# Side-chain replacements in a minibinder against bacterial thymidylate kinase

The site on this target, a bacterial thymidylate kinase, poses a problem of mixed chemistry. Arginines and lysines lie among acidic residues, aliphatic side chains and exposed backbone, so a binder has to accommodate charge, hydrogen bonding and nonpolar contact within one interface. The binder here is an 84-residue miniprotein. All structures and binding outcomes below are computed predictions, and none comes from an experiment.

Target sequence: MIRFISFEGGDGSGKTTQLKLLESHLASQGEAYRSTREPGGTSLGRMLRKVLLEVGKKEISSPTELFLYLADRAQHVREIIGPALERGMLVLCDRFSDSTLAYQGYGRGIDLDLLRRLNQLASRGINPDLTFLLDCPVEVGLARIREQLKSIGPTDKSAKNEGRTGQDRFEQEEMEFHERVRRGFLELAHLEPGRFCVLDASRPVRQVHDQIKELVDRRLRER

Starting binder sequence: MFRITPTQMHLLFDNDGDPEAMELFLEALARNFFSGDISADAFAGLSPEEQERARELLRKVKDGEISPEERDELMRLVFKAQSR

The two are predicted to dock like this:
């Protein structure tokens, strides 16, 4: 019985777009659902997100980052996810415990066995029944983010900015981190093939949505 | 030295762009720039004119006087300053 769906994938993979399309489909079917996201799904979570966005002399440490994400999840499960599941609603969550394994584990190098234990504590044993992994080449995801940066205002003299070296260097540093994250998500999917549905997020948005919709409709009929 | 972290990039852009995240980020940047927690040379990669404009826009953030268009301009300058 499907009750809890998560959306995972690297930056720029289109998770939010796909979740919104699924929301619209579920609403048209009269399905009772609750959509949410991490971090920042609760008022406490929004405060924790503010801390993560803080700018200062020194970057926060990887353990600090981890604890902030886990704190957000613990409150989110207690306040939002758990109650929605108890009411029999289908929960849709934009990122969940797999993101911690991918980003803090594979990306940052924190021990995966430790992270699994911490995730179990934070989630109180609640796990998704189905996880859509929106997978695409890292360069595709970063290109989508680059487009977002270009759309921030019109003062860019782009005709004269061929080969912006700093932008290329920034992408190179992000590339290696995001390659580890992508490989991490794919490994998680390999280890749990019954829970993960891996989608090619480089395909057109509607094609990806149709795959998600078809699987969710099938799983809901099996309830 | 100021540097946008991967976590900050993630939070700014993960949801197809997030105006609230941008506002929070720039408020923190402005606060720490004028308190001295971020070095005065954080924008040294920009032209002198761009550095002055960035400082002006950061002051507007601090004073609550910045427009949406000016926020976008400031973000562009911030990202340009990261180019090195």
């Amino acid at each position: 019985m499907i009750r809890f769906i998560s959306f995972e994938g690297g930056d720029g993979s289109g998770k939010t777009t796909q979740l919104k399309l699924l929301e619209s489909h579920l609403a048209s079917q009269g399905e009772a659902y609750r959509s949410t996201r991490e971090p920042g799904g609760t008022s406490l979570g929004r405060m924790l997100r503010k801390v993560l966005l803080e700018v200062g002399k020194k970057e926060i440490s990887s353990p600090t980052e981890l604890f902030l994400y886990l704190a957000d999840r613990a409150q989110h499960v207690r306040e939002i996810i758990g109650p929605a599941l108890e009411r029999g609603m289908l929960v849709l969550c934009d990122r969940f415990s797999d993101s911690t394994l991918a980003y803090q584990g594979y990306g940052r190098g924190i021990d995966l066995d430790l992270l699994r234990r911490l995730n179990q504590l934070a989630s109180r044993g609640i796990n998704p029944d189905l996880t859509f992994l929106l997978d695409c080449p890292v360069e595709v995801g970063l290109a989508r983010i680059r487009e977002q940066l270009k759309s921030i205002g019109p003062t860019d003299k782009s005709a004269k900015n061929e080969g912006r070296t700093g932008q290329d260097r920034f992408e190179q540093e992000e590339m290696e981190f995001h390659e580890r994250v992508r490989r991490g998500f794919l490994e998680l999917a390999h280890l749990e093939p019954g829970r993960f549905c891996v989608l090619d997020a480089s395909r057109p948005v509607r094609q990806v949505h149709d795959q998600i919709k078809e699987l969710v409709d099938r799983r809901l009929r099996e309830r | 030295m100021f540097r946008i972290t991967p976590t900050q990039m993630h939070l700014l852009f993960d949801n197809d762009g997030d105006p609230e995240a941008m506002e929070l980020f720039l408020e923190a940047l402005a606060r720490n720039f004028f308190s001295g927690d971020i070095s005065a040379d954080a924008f040294a990669g920009l032209s002198p004119e761009e550095q002055e404009r960035a400082r002006e826009l950061l002051r507007k953030v601090k004073d609550g006087e910045i427009s949406p268009e000016e926020r976008d301009e400031l973000m562009r300058l911030v990202f340009k300053a990261q180019s090195r």

Each variant is built on the best design so far and compared with it. Replacements are always in the binder.

## 1. L24E

L24, in the binder's second helix, rests against target K50 and L53. Binding to the target is modelled for the L24E variant, and the result is a gain over the starting design.

E24 gives up the L53 contact, stays against K50 and forms a salt bridge with target R49. Glutamate probably suits this basic stretch of helix because its methylenes can still lie along the lysine while its carboxylate reaches the arginine. L24E is carried forward.

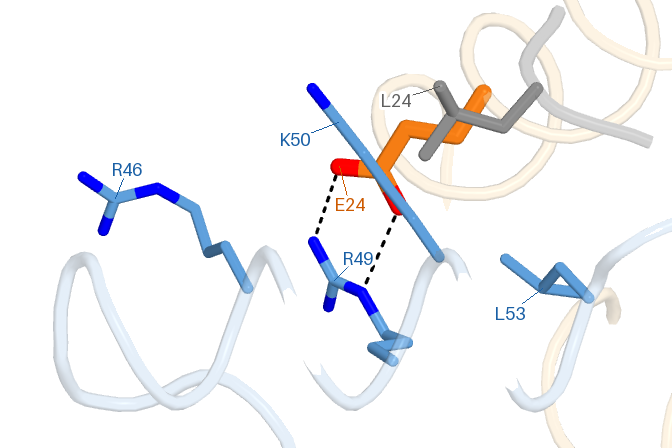
L24E beside target R46, R49, K50 and L53, with the old side chain in gray, the new one in orange and target residues in blue. Only one of the repeated predictions is pictured each time, with dashes for its possible hydrogen bonds; only those that persist from model to model count as bonds in the text.

## 2. Q8A and N15M

Q8, in the first helix, touches target L53 and hydrogen-bonds to the backbone of L53 and E54. N15, in the following loop, hydrogen-bonds to target T16. The double variant loses predicted affinity.

A8 still touches L53 but cannot make side-chain hydrogen bonds, and M15 lies against target R37, P39 and R49. The bond from binder D16 to target T17 also disappears, as does the salt bridge from binder E20 to target R37. The new nonpolar contact seems not to repay the polar losses, though the two replacements cannot be judged separately. Neither is kept.

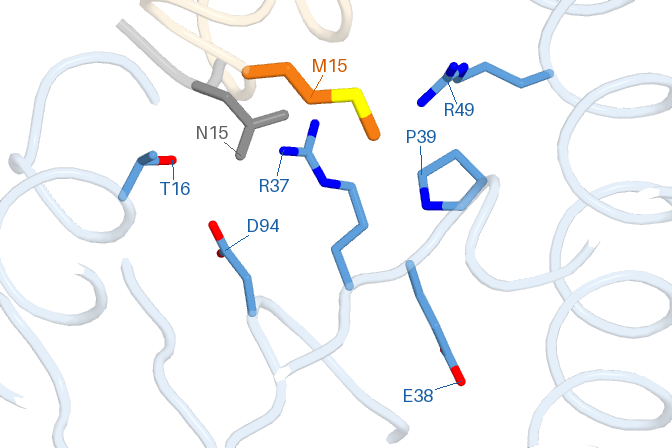
N15M among target T16, R37, E38, P39, R49 and D94.

## 3. Q8F

This variant changes only Q8, the glutamine bonded to the backbone of target L53 and E54. When Q8F is introduced into the best design so far, predicted binding declines sharply.

The complex cannot be modelled with confidence, so there are no new contacts to describe. Phenylalanine lacks the amide that engages the target backbone, and its rigid ring may not fit the space. A need for that amide would also agree with the result of the alanine-containing variant. Q8 stays.

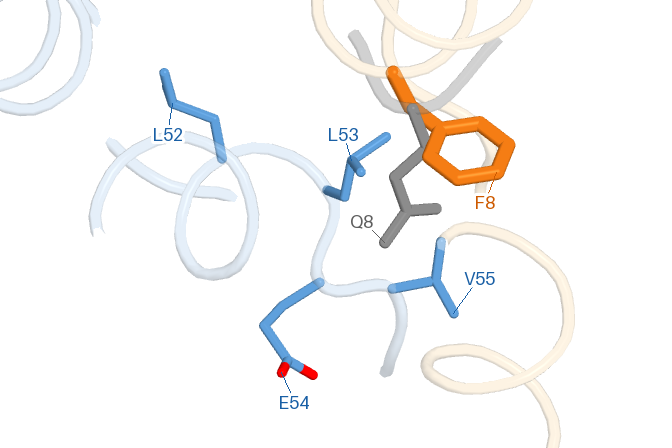
Q8F with target L52, L53, E54 and V55.

## 4. M22Q

M22, in the second helix, has no persistent contact with the target. Modelling binding for the M22Q variant gives a gain over the best design so far.

Q22 makes no lasting contact either, and the salt bridge between binder D18 and target R49 is lost. The contacts do not explain the gain; an effect on the binder's own helix or surface is possible. M22Q is carried forward.

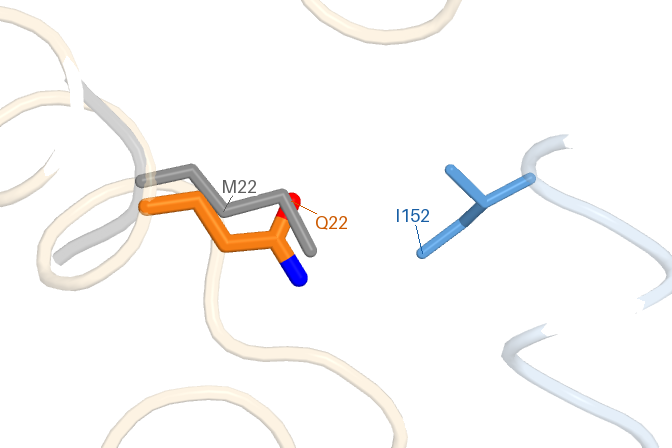
M22Q shown with target I152.

## 5. M1Q and N32K

M1, at the binder's amino terminus, only grazes target K57. N32, in the second helix, hydrogen-bonds to target E54 and to the backbone of V55. This variant gains predicted affinity.

Q1 remains just as marginal, while K32 forms a salt bridge with E54. A backbone-to-backbone hydrogen bond also appears between binder R3 and target G56. Pairing a lysine with the glutamate is a plausible source of the gain, but this variant does not separate the replacements. Both are carried forward.

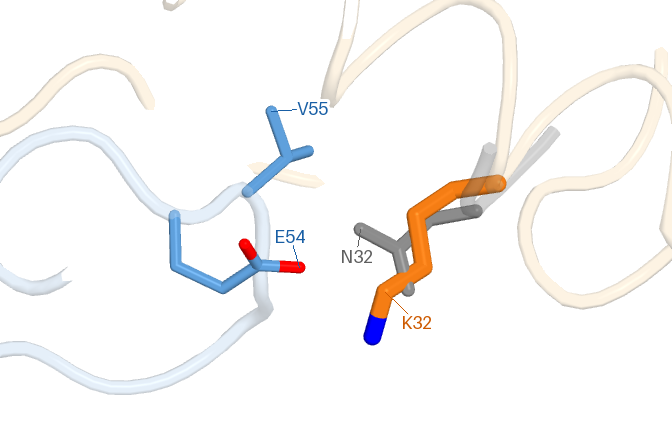
N32K beside target E54 and V55.

## 6. K32D and D72A

K32 is paired with target E54, and D72, in the fourth helix, lies against target I152. With K32D and D72A introduced, modelled binding declines.

D32 puts a negative charge near E54, and A72 no longer holds a contact with the target. The hydrogen bonds from binder R3 to target G56 and from binder Q8 to the target L53 backbone are also lost. Trading attraction for repulsion probably hurts, although D72A may contribute. Both replacements are dropped.

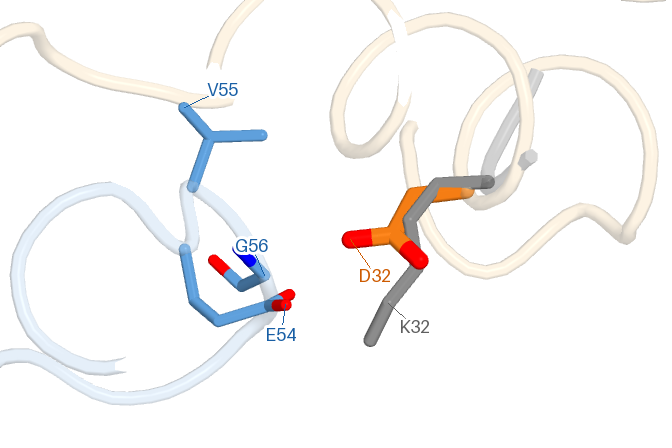
K32D near target E54, V55 and G56.

## 7. E23Q and A28S

Both positions are in the second helix. E23 makes no consistent contact with the target, and A28 just brushes target L53, E54 and V55. For this variant, the binding prediction is a gain over the best design so far.

Q23 stays out of contact. S28 fits against E54 and V55, hydrogen-bonding to E54 and to the V55 backbone. Elsewhere, binder D14 settles against target R95 and binder K80 against target I152, while binder N15 loses hydrogen bonds to target K15 and D94. A small hydroxyl seems well suited to this loop, adding polar bonds with little bulk, but the removal of a charge at position 23 could also matter. Both are carried forward.

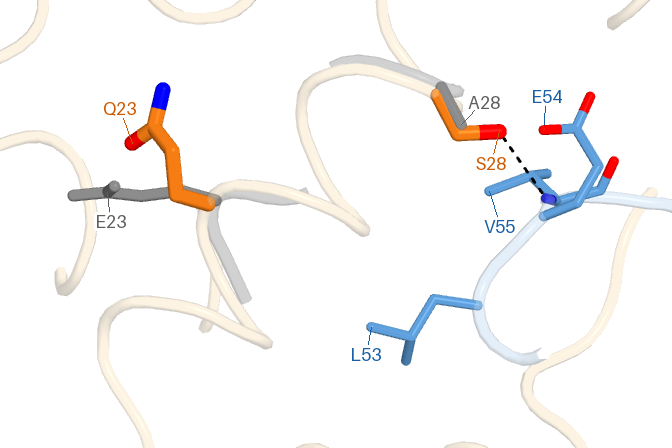
A28S and E23Q, with target L53, E54 and V55.

## 8. F25W

F25, in the second helix, sits against the nonpolar side chains of target L53 and V55. The F25W variant roughly keeps its predicted affinity.

W25 covers the same residues, while binder I38 loses contact with V55 and binder Q8 loses its bond to the L53 backbone. The patch appears to accept a larger aromatic ring without rewarding it. F25 is retained.

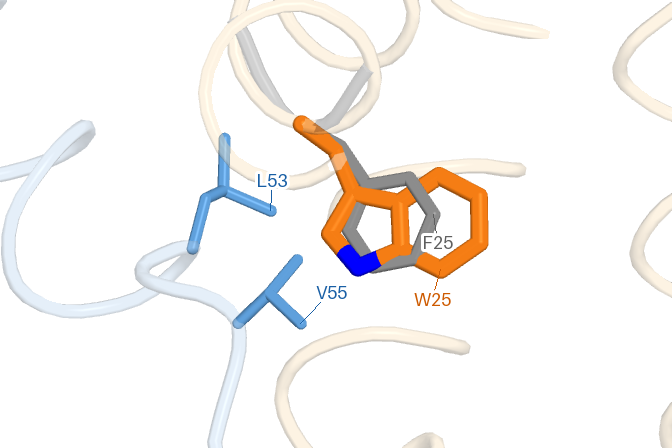
F25W against target L53 and V55.

## 9. F79M

F79, in the fourth helix, contacts target L149. When F79M is introduced, predicted binding holds about steady.

M79 also reaches L149. Binder H10 and D14 lose their close packing with target R95, and binder K80 leaves target I152, at no evident net cost. A flexible nonpolar chain seems to serve about as well here as a ring. With no clear gain, F79 stays.

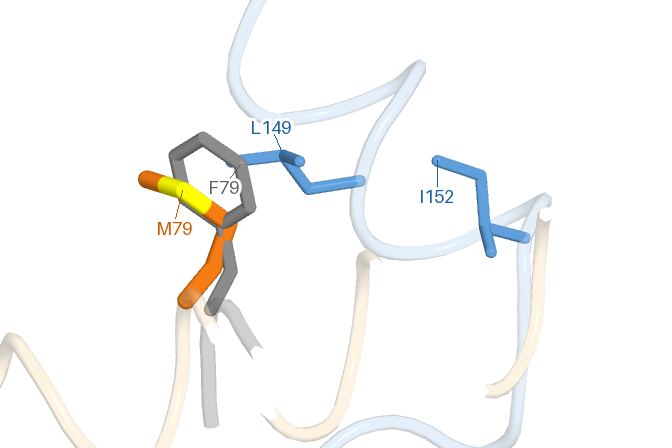
F79M near target L149 and I152.

## 10. Q1Y and D16G

Q1 has only glancing contact with target K57. D16, in the loop after the first helix, hydrogen-bonds to target T17, including its backbone. The computed result for binding is a loss relative to the best design so far.

Y1 is as peripheral as the glutamine. G16 lacks the bonds to T17, and its backbone bonds to target Q148 instead. Removing the carboxylate and loosening the loop with glycine could account for the loss, but Q1Y cannot be excluded. Neither is kept.

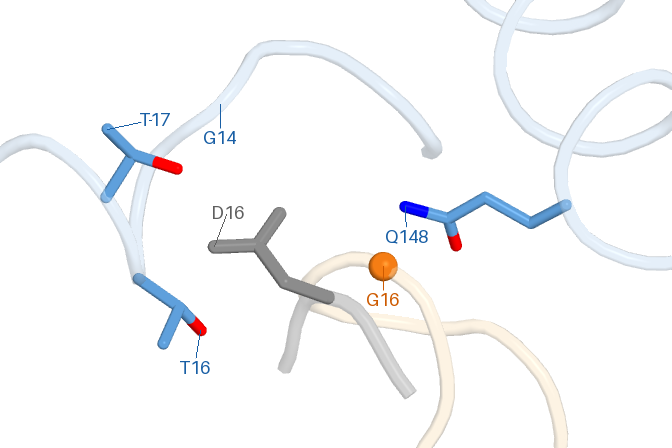
D16G among target G14, T16, T17 and Q148.

## 11. K32E

In the best design so far, K32 lies along target E54 and V55, forming a salt bridge with E54 and a hydrogen bond to the V55 backbone. The K32E variant loses predicted affinity.

E32 keeps only the contact with V55. Binder S28 loses its bond to E54, Q8 its bond to the target L52 backbone, and F25 its contact with target L53, although binder T7 now touches L52. This single replacement shows that the model prefers lysine to glutamate here. Charge complementarity with E54 is the likely reason, and it also fits the variants containing N32K and K32D. K32 stays.

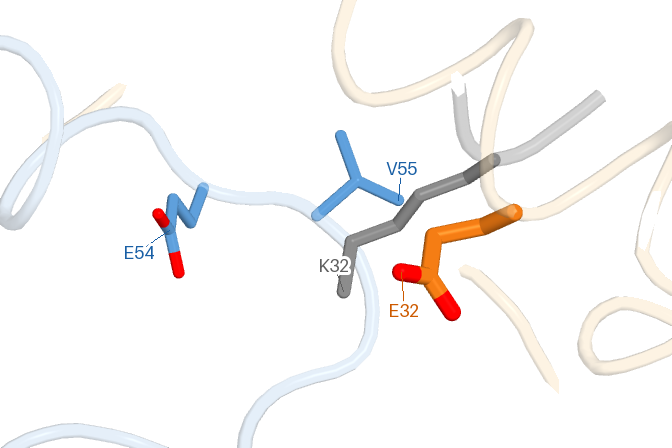
K32E beside target E54 and V55.

## 12. E24R

E24 forms a salt bridge with target R49 and lies along target K50. Once E24R is introduced, binding is predicted to decline.

R24 still touches K50 but cannot pair with R49. Binder D18 takes up a salt bridge with R49 and binder L11 comes against it, while binder E20 loses its bridge to target R37. The Q8 bond to the target L52 backbone and the F25 contact with target L53 also go. Leucine, glutamate and arginine all touch K50, and only glutamate pairs with R49, which suggests that charge sets the preference. E24 stays.

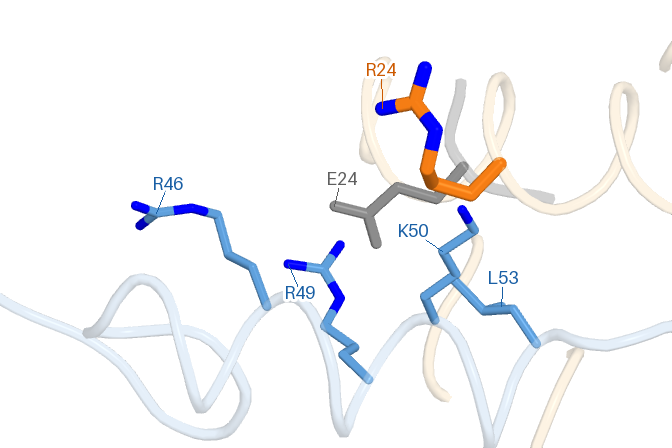
E24R facing target R46, R49, K50 and L53.

## 13. E20R and F79P

E20, in the second helix, forms salt bridges with target R37 and R49, and F79 rests on target L149. Modelled binding for this pair shows a loss relative to the best design so far.

R20 gives up those bridges and brings positive charge near target R46. P79 still touches L149. Binder D18 again pairs with R49, but binder H10, I38 and K80 lose their packing against target R95, V55 and I152, respectively. Charge reversal among arginines is probably costly, and proline may also distort the fourth helix, so the loss cannot be assigned to either alone. Both are dropped.

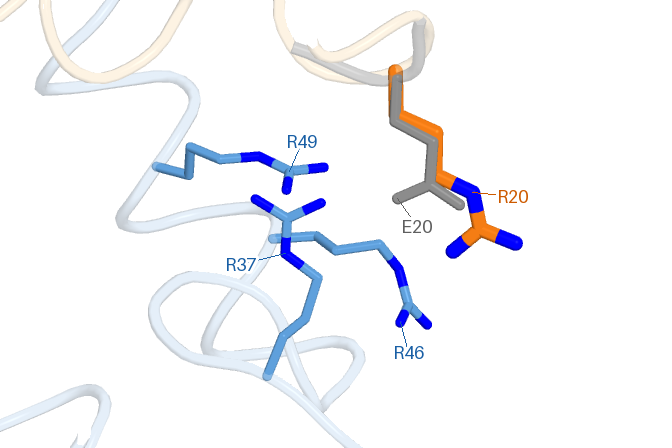
E20R near target R37, R46 and R49.

## 14. Q1D and F13L

Q1 lies at the fringe of the interface by target K57. F13, in the first helix, sits against target I145 and L149. The variant keeps approximately the same predicted affinity.

D1 only skims K57 despite its opposite charge, and L13 preserves the contacts with I145 and L149. The backbone of binder D16 gains a bond to target Q148. Binder H10 and D14 lose packing with target R95, and D14 is no longer close to the negatively charged target D94. Leucine seems sufficient for this nonpolar patch, unless the replacements offset each other. Q1 and F13 remain.

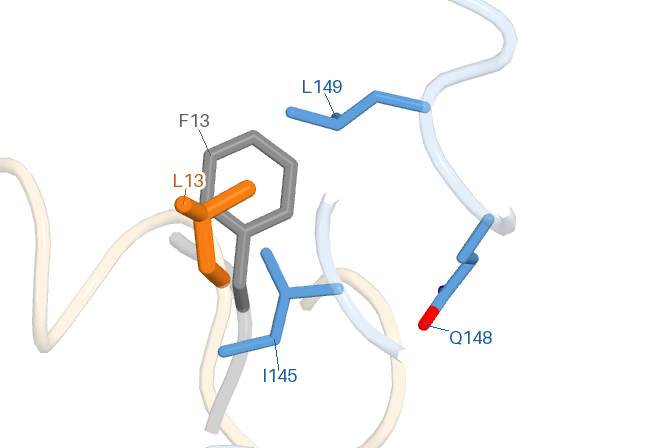
F13L with target I145, Q148 and L149.

## 15. F25H

F25 covers the nonpolar surface of target L53 and V55. When F25H is introduced into the best design so far, computed binding declines.

H25 touches both residues and adds a hydrogen bond to the L53 backbone. Binder Q8 loses its own bond to that backbone, and the contacts of binder D14 with target R95 and binder K80 with target I152 loosen. Tryptophan also disrupts that Q8 bond without a predicted penalty, so a likelier explanation is that the smaller, more polar imidazole covers the patch less favorably. F25 stays.

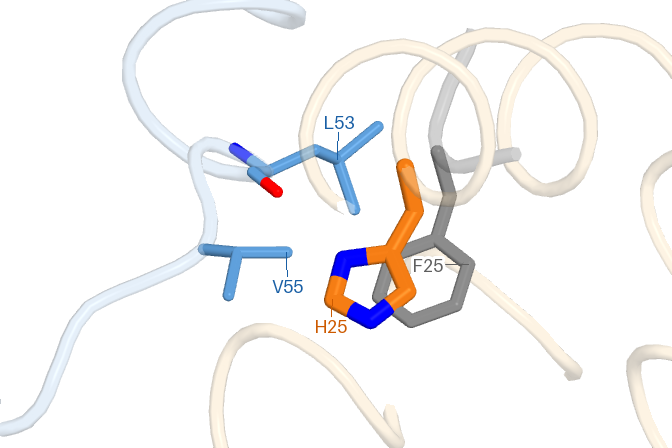
F25H against target L53 and V55.

## The resulting design

The best design overall is variant 7, which carries M1Q, M22Q, E23Q, L24E, A28S and N32K. It is predicted to bind far better than the starting design, and its interface is modelled with confidence.

Final binder sequence: QFRITPTQMHLLFDNDGDPEAQQEFLESLARKFFSGDISADAFAGLSPEEQERARELLRKVKDGEISPEERDELMRLVFKAQSR

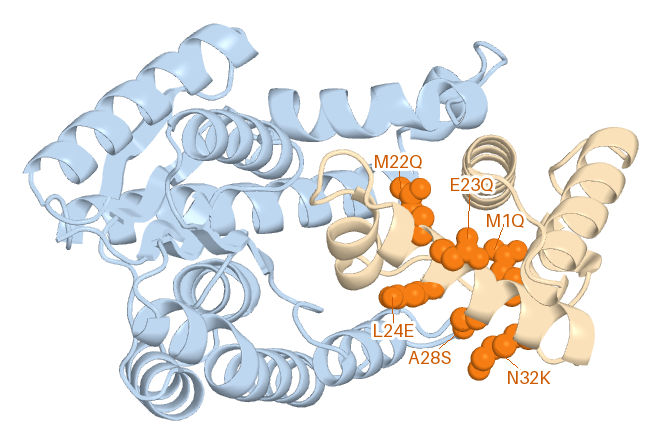
The whole final complex, with the target in pale blue, the binder in pale orange and side chains that differ from the start as orange spheres.

## What this target wants from a binder

The predictions favor charge matched locally along the binder's second helix. Glutamates at positions 20 and 24 face target R37 and R49, while K32 joins R31 in pairing with target E54. A small hydroxyl at position 28 bonds to the same target loop. The charge preference is clearest at 24 and 32, where single replacements test it; the evidence at 20 and 28 comes from paired changes.

They also favor polar side chains in the first helix and its following loop. Glutamine at position 8 engages the backbone of target L52 to E54. N15 and D16 bond to target T16 and T17, though neither is tested alone. Binder T7, H10 and D14 contribute polar contacts with target E65 and R108, D11, and K15 and R95, respectively, but are never varied.

Over target L53 and V55, the model prefers a large nonpolar ring at position 25, either phenylalanine or tryptophan. The patch at target I145 and L149 appears less selective, accepting phenylalanine or leucine at 13 and phenylalanine or methionine at 79. Glutamine is favored over methionine at 22, for reasons the contacts leave open.

Above all, the predictions argue against phenylalanine at 8. They also disfavor arginine at 24, an acid at 32 and histidine at 25. Alanine at 8 or 72, methionine at 15, tyrosine at 1, glycine at 16, arginine at 20 and proline at 79 call for caution, since each occurs only in a double variant predicted to bind less well.